Mutating a minibinder against a peptidase M41 domain-containing protein

Target sequence: MEKVIDIANRAIADYGFRQAVIYGTSDIAAKWSLTDAEADVLSGPVLNELSTLPIPVQPADIPSEQARMAEMIMGLNS

Starting binder, the first parent sequence: SFFKNFESNEELLRELLRLIKDFKRFKEEFEEKKAEGDEGIDEEEVLLIYNIYKRVIKEAAEELKRRLQ

The two are predicted to dock like this:
Amino acid sequence: MEKVIDIANRAIADYGFRQAVIYGTSDIAAKWSLTDAEADVLSGPVLNELSTLPIPVQPADIPSEQARMAEMIMGLNS
Amino acid sequence: SFFKNFESNEELLRELLRLIKDFKRFKEEFEEKKAEGDEGIDEEEVLLIYNIYKRVIKEAAEELKRRLQ
Repeated sequence: MEKVIDIANRAIADYGFRQAVIYGTSDIAAKWSLTDAEADVLSGPVLNELSTLPIPVQPADIPSEQARMAEMIMGLNS
Repeated sequence: SFFKNFESNEELLRELLRLIKDFKRFKEEFEEKKAEGDEGIDEEEVLLIYNIYKRVIKEAAEELKRRLQ
């Protein structure tokens, strides 16, 4: 899940990239050569969390939002 | 499909304008990094992101046009 965490971290910090992930999830998954399991996590729970984030995430909040997302991703082992 | 669920034309217009602004900013940031000689830039990735933005902006504009006819 390291690739999924890297994509999520960037999307939290960079609103422009976040929009590309949200609107072009399948294109992003193909470009990063995600497995089916990784793509499912990206298009489901990760995309849901990204869609709830403020626009933009304030710089002071970025580390905590990234940590929260990474913990959620690491907790998904099925 | 993303844009069919917007409750009002005003919300759809706001999202379209935001996408256009975000795309312009993304392009400007890429050009700055390129001018600085940043070797960490994956131009294939940038092109992919450009194509995603172009597609979604077109889709939002078409949905707004359909609503306003």

All structures and outcomes here are computed predictions, not measurements.

What do D22F and V56A do to the binder? Asp22, in its first helix, hydrogen-bonds to target Tyr15, and Val56, in its second, rests against target Tyr23.

Result: The mutant scores above the start and becomes the parent sequence. Phe22 and Ala56 keep those partners, and binder Tyr53 gains a hydrogen bond to target Gln19. An aromatic neighbor may suit Tyr15, though either mutation could be responsible.

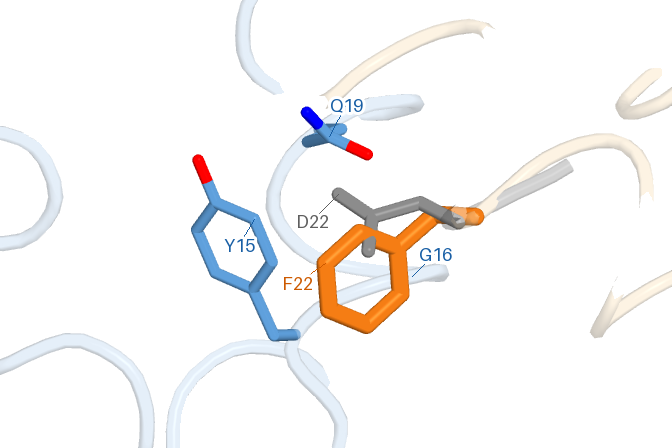
D22F beside target Tyr15, Gly16 and Gln19, with the old side chain gray, the new one orange and target residues blue. Dashes in these pictures mark polar contacts in a single prediction; the text goes by what most predictions agree on, which may be fewer bonds.

How do E15F and I52W fare? Glu15, in the first helix, hydrogen-bonds to target Tyr23, while Ile52, in the second, nestles among target Ala20, Tyr23, Gly24, Asp27 and Ile28.

Result: The pair scores far below the parent sequence, with no reliable placement on the target. Phenylalanine cannot make glutamate's hydrogen bond, and tryptophan is probably too bulky for its site.

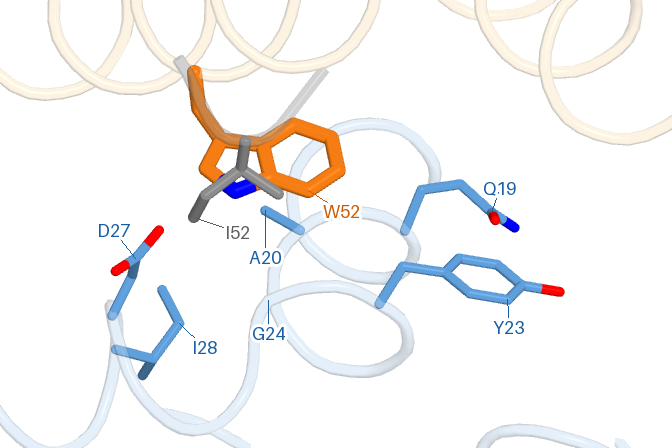
I52W with target Gln19, Ala20, Tyr23, Gly24, Asp27 and Ile28.

What follows from G40D and E44D? Gly40, in the loop between the helices, has no stable target contact, and Glu44, in the second helix, forms a salt bridge with target Lys31.

Result: The mutant scores about level with the parent sequence and is not kept. Asp40 stays clear of the target and the shorter Asp44 only grazes Lys31, suggesting that this bridge is dispensable.

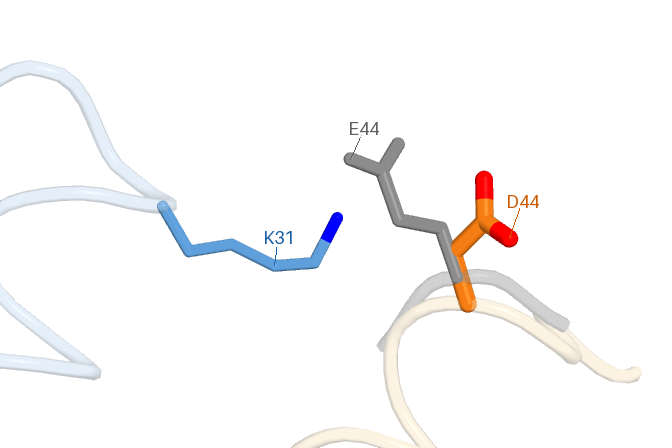
E44D near target Lys31.

What happens with E15I and L19F, both in the first helix? Glu15 hydrogen-bonds to target Tyr23, and Leu19 lies against target Gln19 and Tyr23.

Result: This mutant scores below the parent sequence. Phe19 keeps both partners, but Ile15 only brushes Tyr23, and binder Ile49, Ile52 and Tyr53 each lose an interaction. The missing hydrogen bond or the larger ring may unsettle the fit.

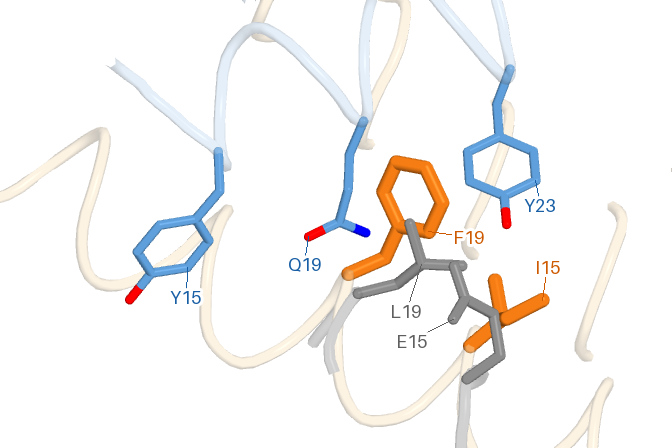
L19F and E15I with target Tyr15, Gln19 and Tyr23.

What about I52L and R55Y in the second helix? Ile52 fills the patch around target Gly24, and Arg55 forms a salt bridge with target Asp27.

Result: Together they score far below the parent sequence, and the complex cannot be modelled with confidence. Tyrosine lacks the charge for Asp27, and leucine's different branching may fit the patch poorly.

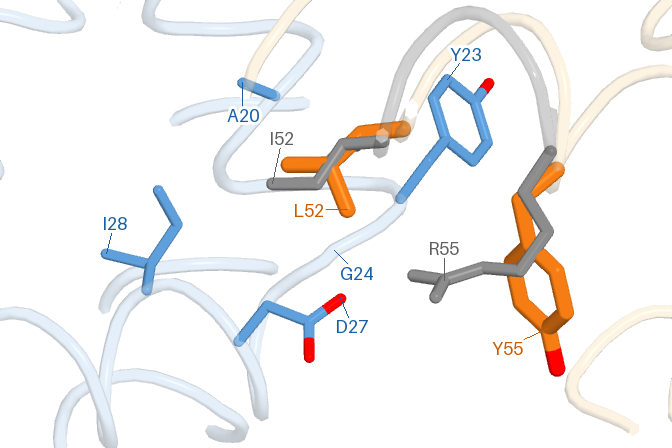
I52L and R55Y with target Ala20, Tyr23, Gly24, Asp27 and Ile28.

How does the binder respond to F26L and Y53I? Phe26, in the first helix, makes no lasting target contact. Tyr53, in the second, hydrogen-bonds to target Gln19 and the backbone of target Gly16.

Result: Scoring above the parent sequence, this mutant replaces it. Leu26 remains off the interface, and Ile53 lies against target Gln19 and Ala20. Binder Glu15 gains a hydrogen bond to target Tyr15, which binder Phe22 leaves, and binder Arg25 pairs with target Asp14. A compact side chain at 53 may let the helices settle differently.

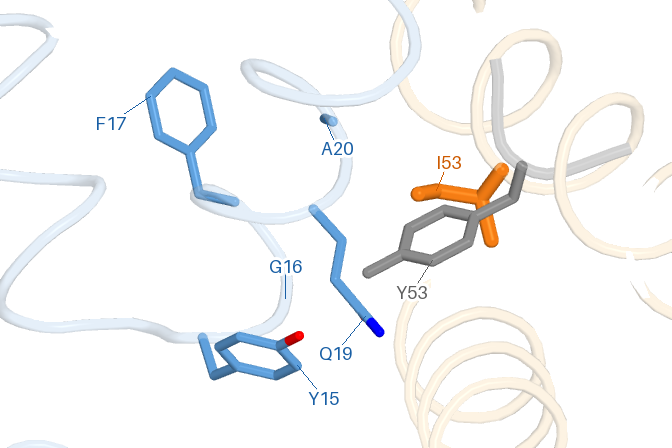
Y53I with target Tyr15, Gly16, Phe17, Gln19 and Ala20.

What is the effect of E15T and I49F? Glu15 now hydrogen-bonds to target Tyr15, Gln19 and Tyr23, and Ile49, in the second helix, touches target Phe17.

Result: The mutant scores far below the parent sequence. Thr15 touches Tyr23 without hydrogen bonding, and Phe49 adds target Ala20. Salt bridges from binder Arg25 and Asp42 to target Asp14 and Lys31 disappear. Threonine is probably too short, and the ring may displace the helix.

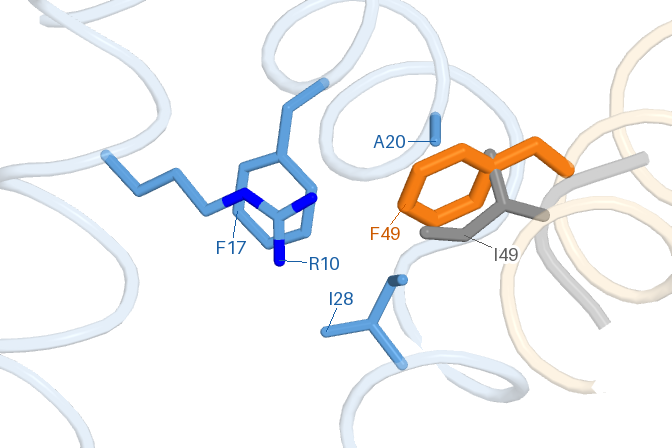
I49F with target Arg10, Phe17, Ala20 and Ile28.

What if G40D and E44D are combined with I41L? Loop residues Gly40 and Ile41 have no stable target contact, while Glu44 pairs with target Lys31.

Result: The combination scores above the parent sequence and is carried forward. Asp40 and Leu41 stay off the target and Asp44 only skims Lys31, so contacts do not explain the gain. Leu41 may help, but the earlier aspartate pair was tested in a different background.

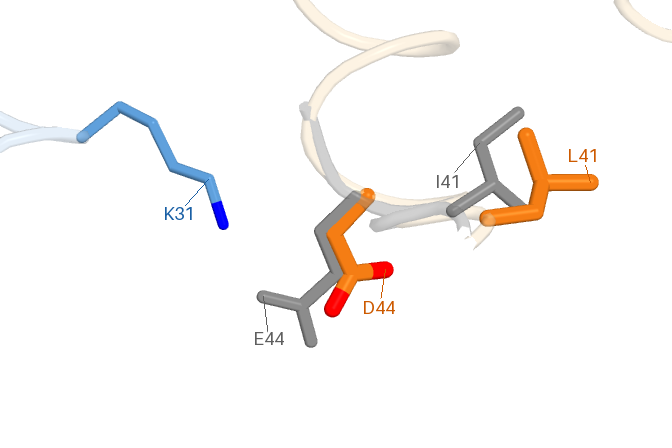
E44D and I41L near target Lys31.

Where do F22L and R55S lead? Phe22 now covers target Gly16, and Arg55 pairs with target Asp27.

Result: They score below the parent sequence. Leu22 touches target Tyr15, Gly16 and Gln19, but Ser55 makes no lasting contact and binder Glu15 loses Tyr15. The missing salt bridge and the disturbed hydrogen bonding are both plausible costs.

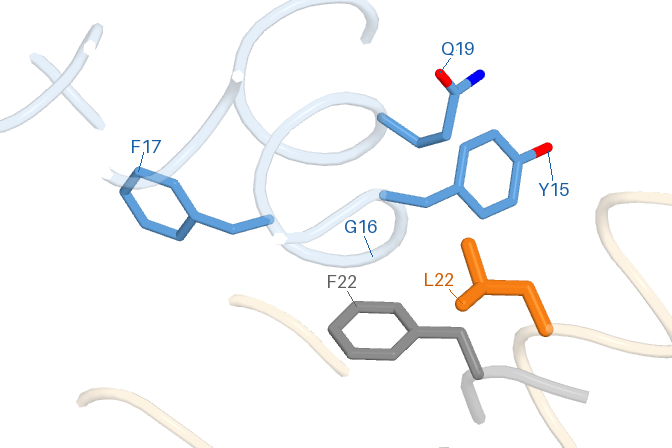
F22L with target Tyr15, Gly16, Phe17 and Gln19.

How do F22D, K24L and I53H perform? Phe22 covers target Gly16, Lys24 in the first helix has no regular partner on the target, and Ile53 meets target Gln19 and Ala20.

Result: The triple mutant scores far below the parent sequence. Leu24 stays uninvolved, and His53 hydrogen-bonds much as tyrosine did, giving up Ala20. Asp22 sits close to target Asp14, where like charges probably repel.

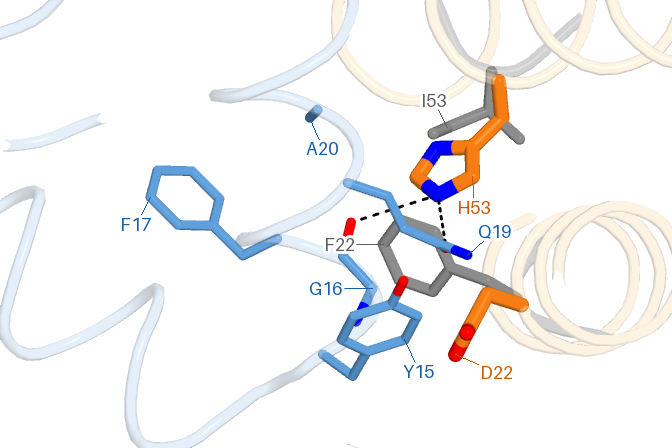
I53H and F22D with target Tyr15, Gly16, Phe17, Gln19 and Ala20.

What comes of L19D and I53L? Both old residues touch target Gln19, with Leu19 also meeting target Tyr23 and Ile53 target Ala20.

Result: This pair scores far below the parent sequence. Asp19 hydrogen-bonds to Gln19 and Tyr23, while Leu53 loses Ala20. The new bonds may not repay the cost of pulling a charge out of water.

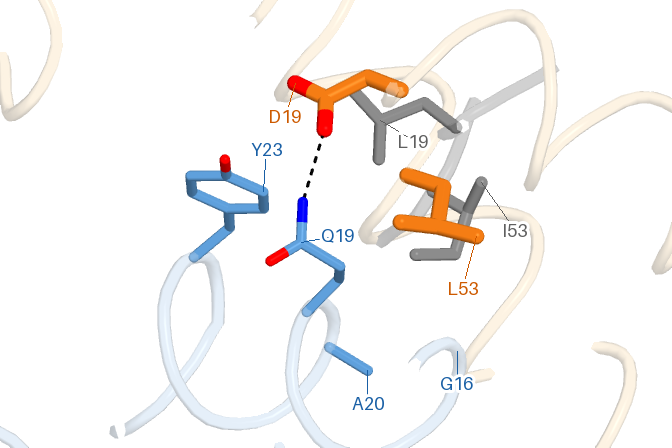
I53L and L19D with target Gly16, Gln19, Ala20 and Tyr23.

What do I52Q and A56I change? Ile52 sits over target Ala20, Gly24 and their neighbors, and Ala56, a turn further along, touches target Tyr23.

Result: No dependable binding arrangement emerges, and the mutant scores far below the parent sequence. Glutamine brings a polar group to a largely nonpolar patch, and Ile56 may crowd Tyr23.

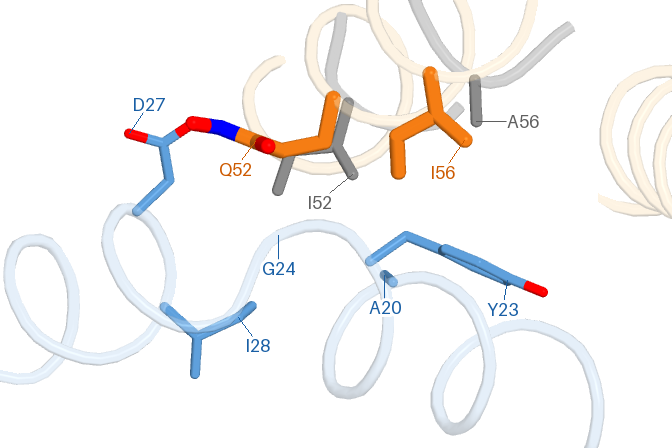
I52Q and A56I with target Ala20, Tyr23, Gly24, Asp27 and Ile28.

What happens with E11A and K27I? Glu11 and Lys27 both lie in the first helix, without consistent target contacts.

Result: The mutant scores above the parent sequence and takes its place. Neither new residue engages the target, so the interface offers no explanation. An effect on the binder's own fold is possible.

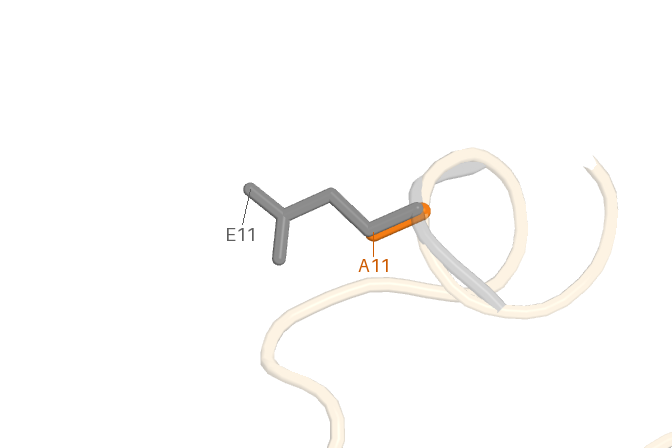
E11A, with no target residue close enough to be drawn.

How do F22E and E45D turn out? Phe22 covers target Gly16, while Glu45, in the second helix, pairs with target Arg10 and leans on target Trp32.

Result: They score far below the parent sequence. Asp45 keeps Arg10 but loses Trp32, probably through shorter reach. Glu22 moves onto target Tyr15 and Gln19, perhaps displacing binder Glu15, which loses its hydrogen bonds to both.

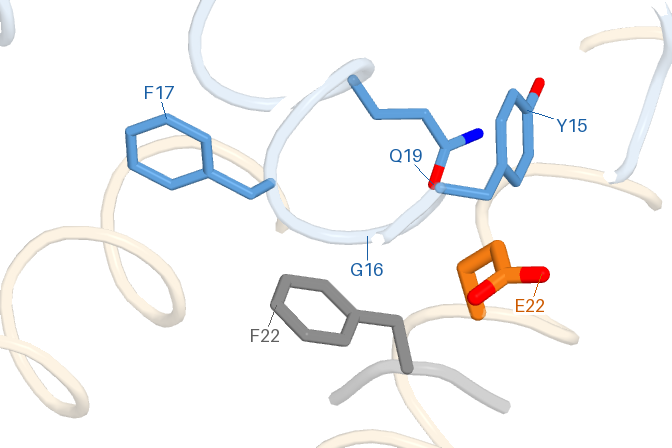
F22E with target Tyr15, Gly16, Phe17 and Gln19.

What about R18M and F22W? Arg18, in the first helix, lies along target Tyr15 and Ile55, and Phe22 rests over target Gly16.

Result: The mutant scores far below the parent sequence. Met18 keeps only Tyr15, while Trp22 spreads over Gly16, Tyr15 and target Gln19. Binder Glu15 again loses its bonds to Tyr15 and Gln19, suggesting that the larger ring may intrude.

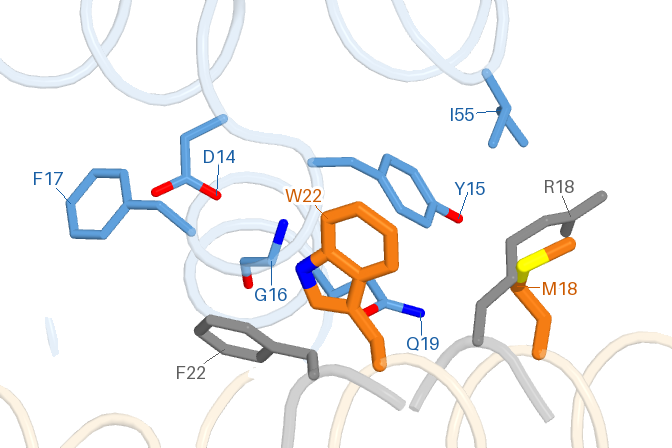
F22W and R18M with target Asp14, Tyr15, Gly16, Phe17, Gln19 and Ile55.

What do F22M, I52K and R55W do together? The old residues meet target Gly16, the patch around target Gly24, and target Asp27, respectively.

Result: The trio scores far below the parent sequence, and its position on the target is uncertain. Lysine probably buries a charge, and tryptophan cannot replace the salt bridge.

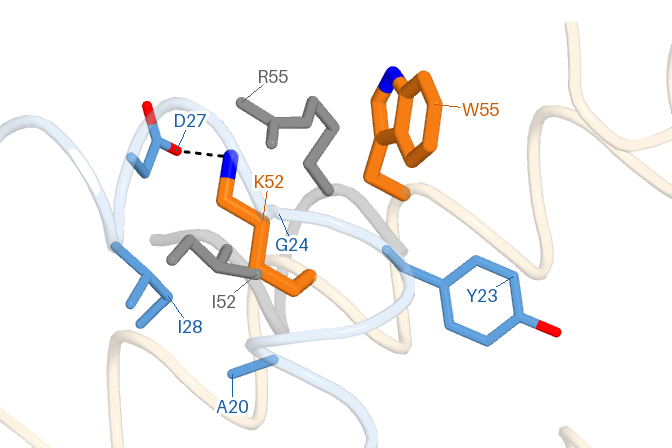
I52K and R55W with target Ala20, Tyr23, Gly24, Asp27 and Ile28.

How does I52K fare alongside E15Q? Ile52 occupies the same patch, and Glu15 hydrogen-bonds to target Tyr15, Gln19 and Tyr23.

Result: This mutant also scores far below the parent sequence, without a trustworthy modelled complex. Lysine is the likelier cause, since every replacement at 52 ends this way, although none is tested alone.

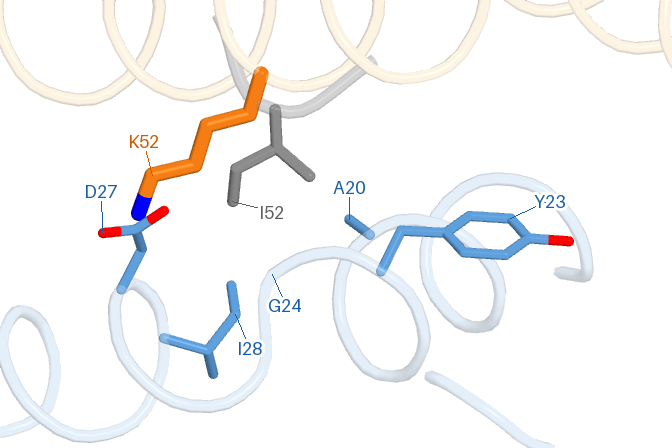
I52K, laid onto the earlier design's pose, with target Ala20, Tyr23, Gly24, Asp27 and Ile28.

What follows from R18V and F22R? Arg18 touches target Tyr15 and Ile55, and Phe22 covers target Gly16.

Result: The pair scores far below the parent sequence. Val18 only grazes Tyr15 and target Gln19, while Arg22 lies against both and binder Glu15 loses its bonds to them. Valine seems too short, and arginine may compete for Glu15's partners.

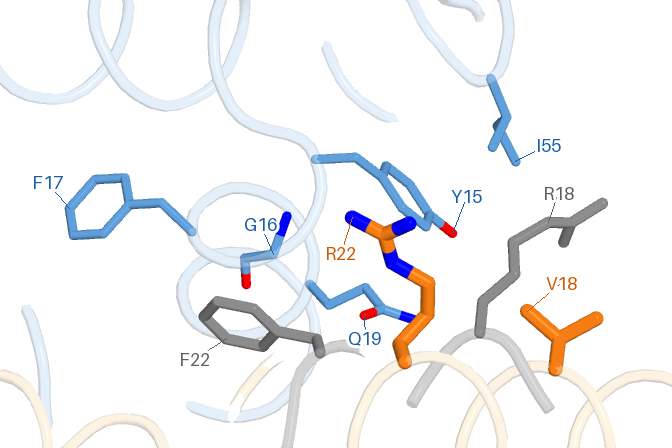
F22R and R18V with target Tyr15, Gly16, Phe17, Gln19 and Ile55.

The best design carries E11A, D22F, F26L, K27I, G40D, I41L, E44D, Y53I and V56A, and scores far above the start with a confidently predicted interface.

Final sequence: SFFKNFESNEALLRELLRLIKFFKRLIEEFEEKKAEGDEDLDEDEVLLIYNIIKRAIKEAAEELKRRLQ

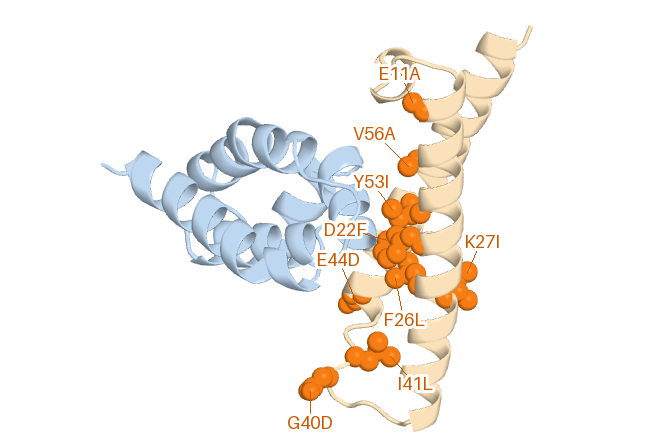
The final complex, with the target pale blue, the binder pale orange and side chains that differ from the start as orange spheres.

Because mutations come in groups, these preferences are inferences. The predictions favor a compact nonpolar center on the binder: Ile52 over target Ala20 and Gly24, Ile49 against target Phe17, Ile53 beside target Gln19 and Ala20, and Phe22 over target Gly16. Binder Phe2, Phe3, Leu19 and the small Ala56 surround target Tyr23.

Around that center, they favor long polar side chains: Glu15 for target Tyr15, Gln19 and Tyr23, Arg18 along target Tyr15 and Ile55, and Glu45 for target Arg10 and Trp32. Binder Arg25, Asp42 and Arg55 complement target Asp14, Lys31 and Asp27, respectively, while the bridge from position 44 appears optional.

The predictions argue against replacing Ile52 or Glu15, putting charge at 19 or 22, enlarging 22 or 49, shortening 18 or 45, and removing the positive charge at 55.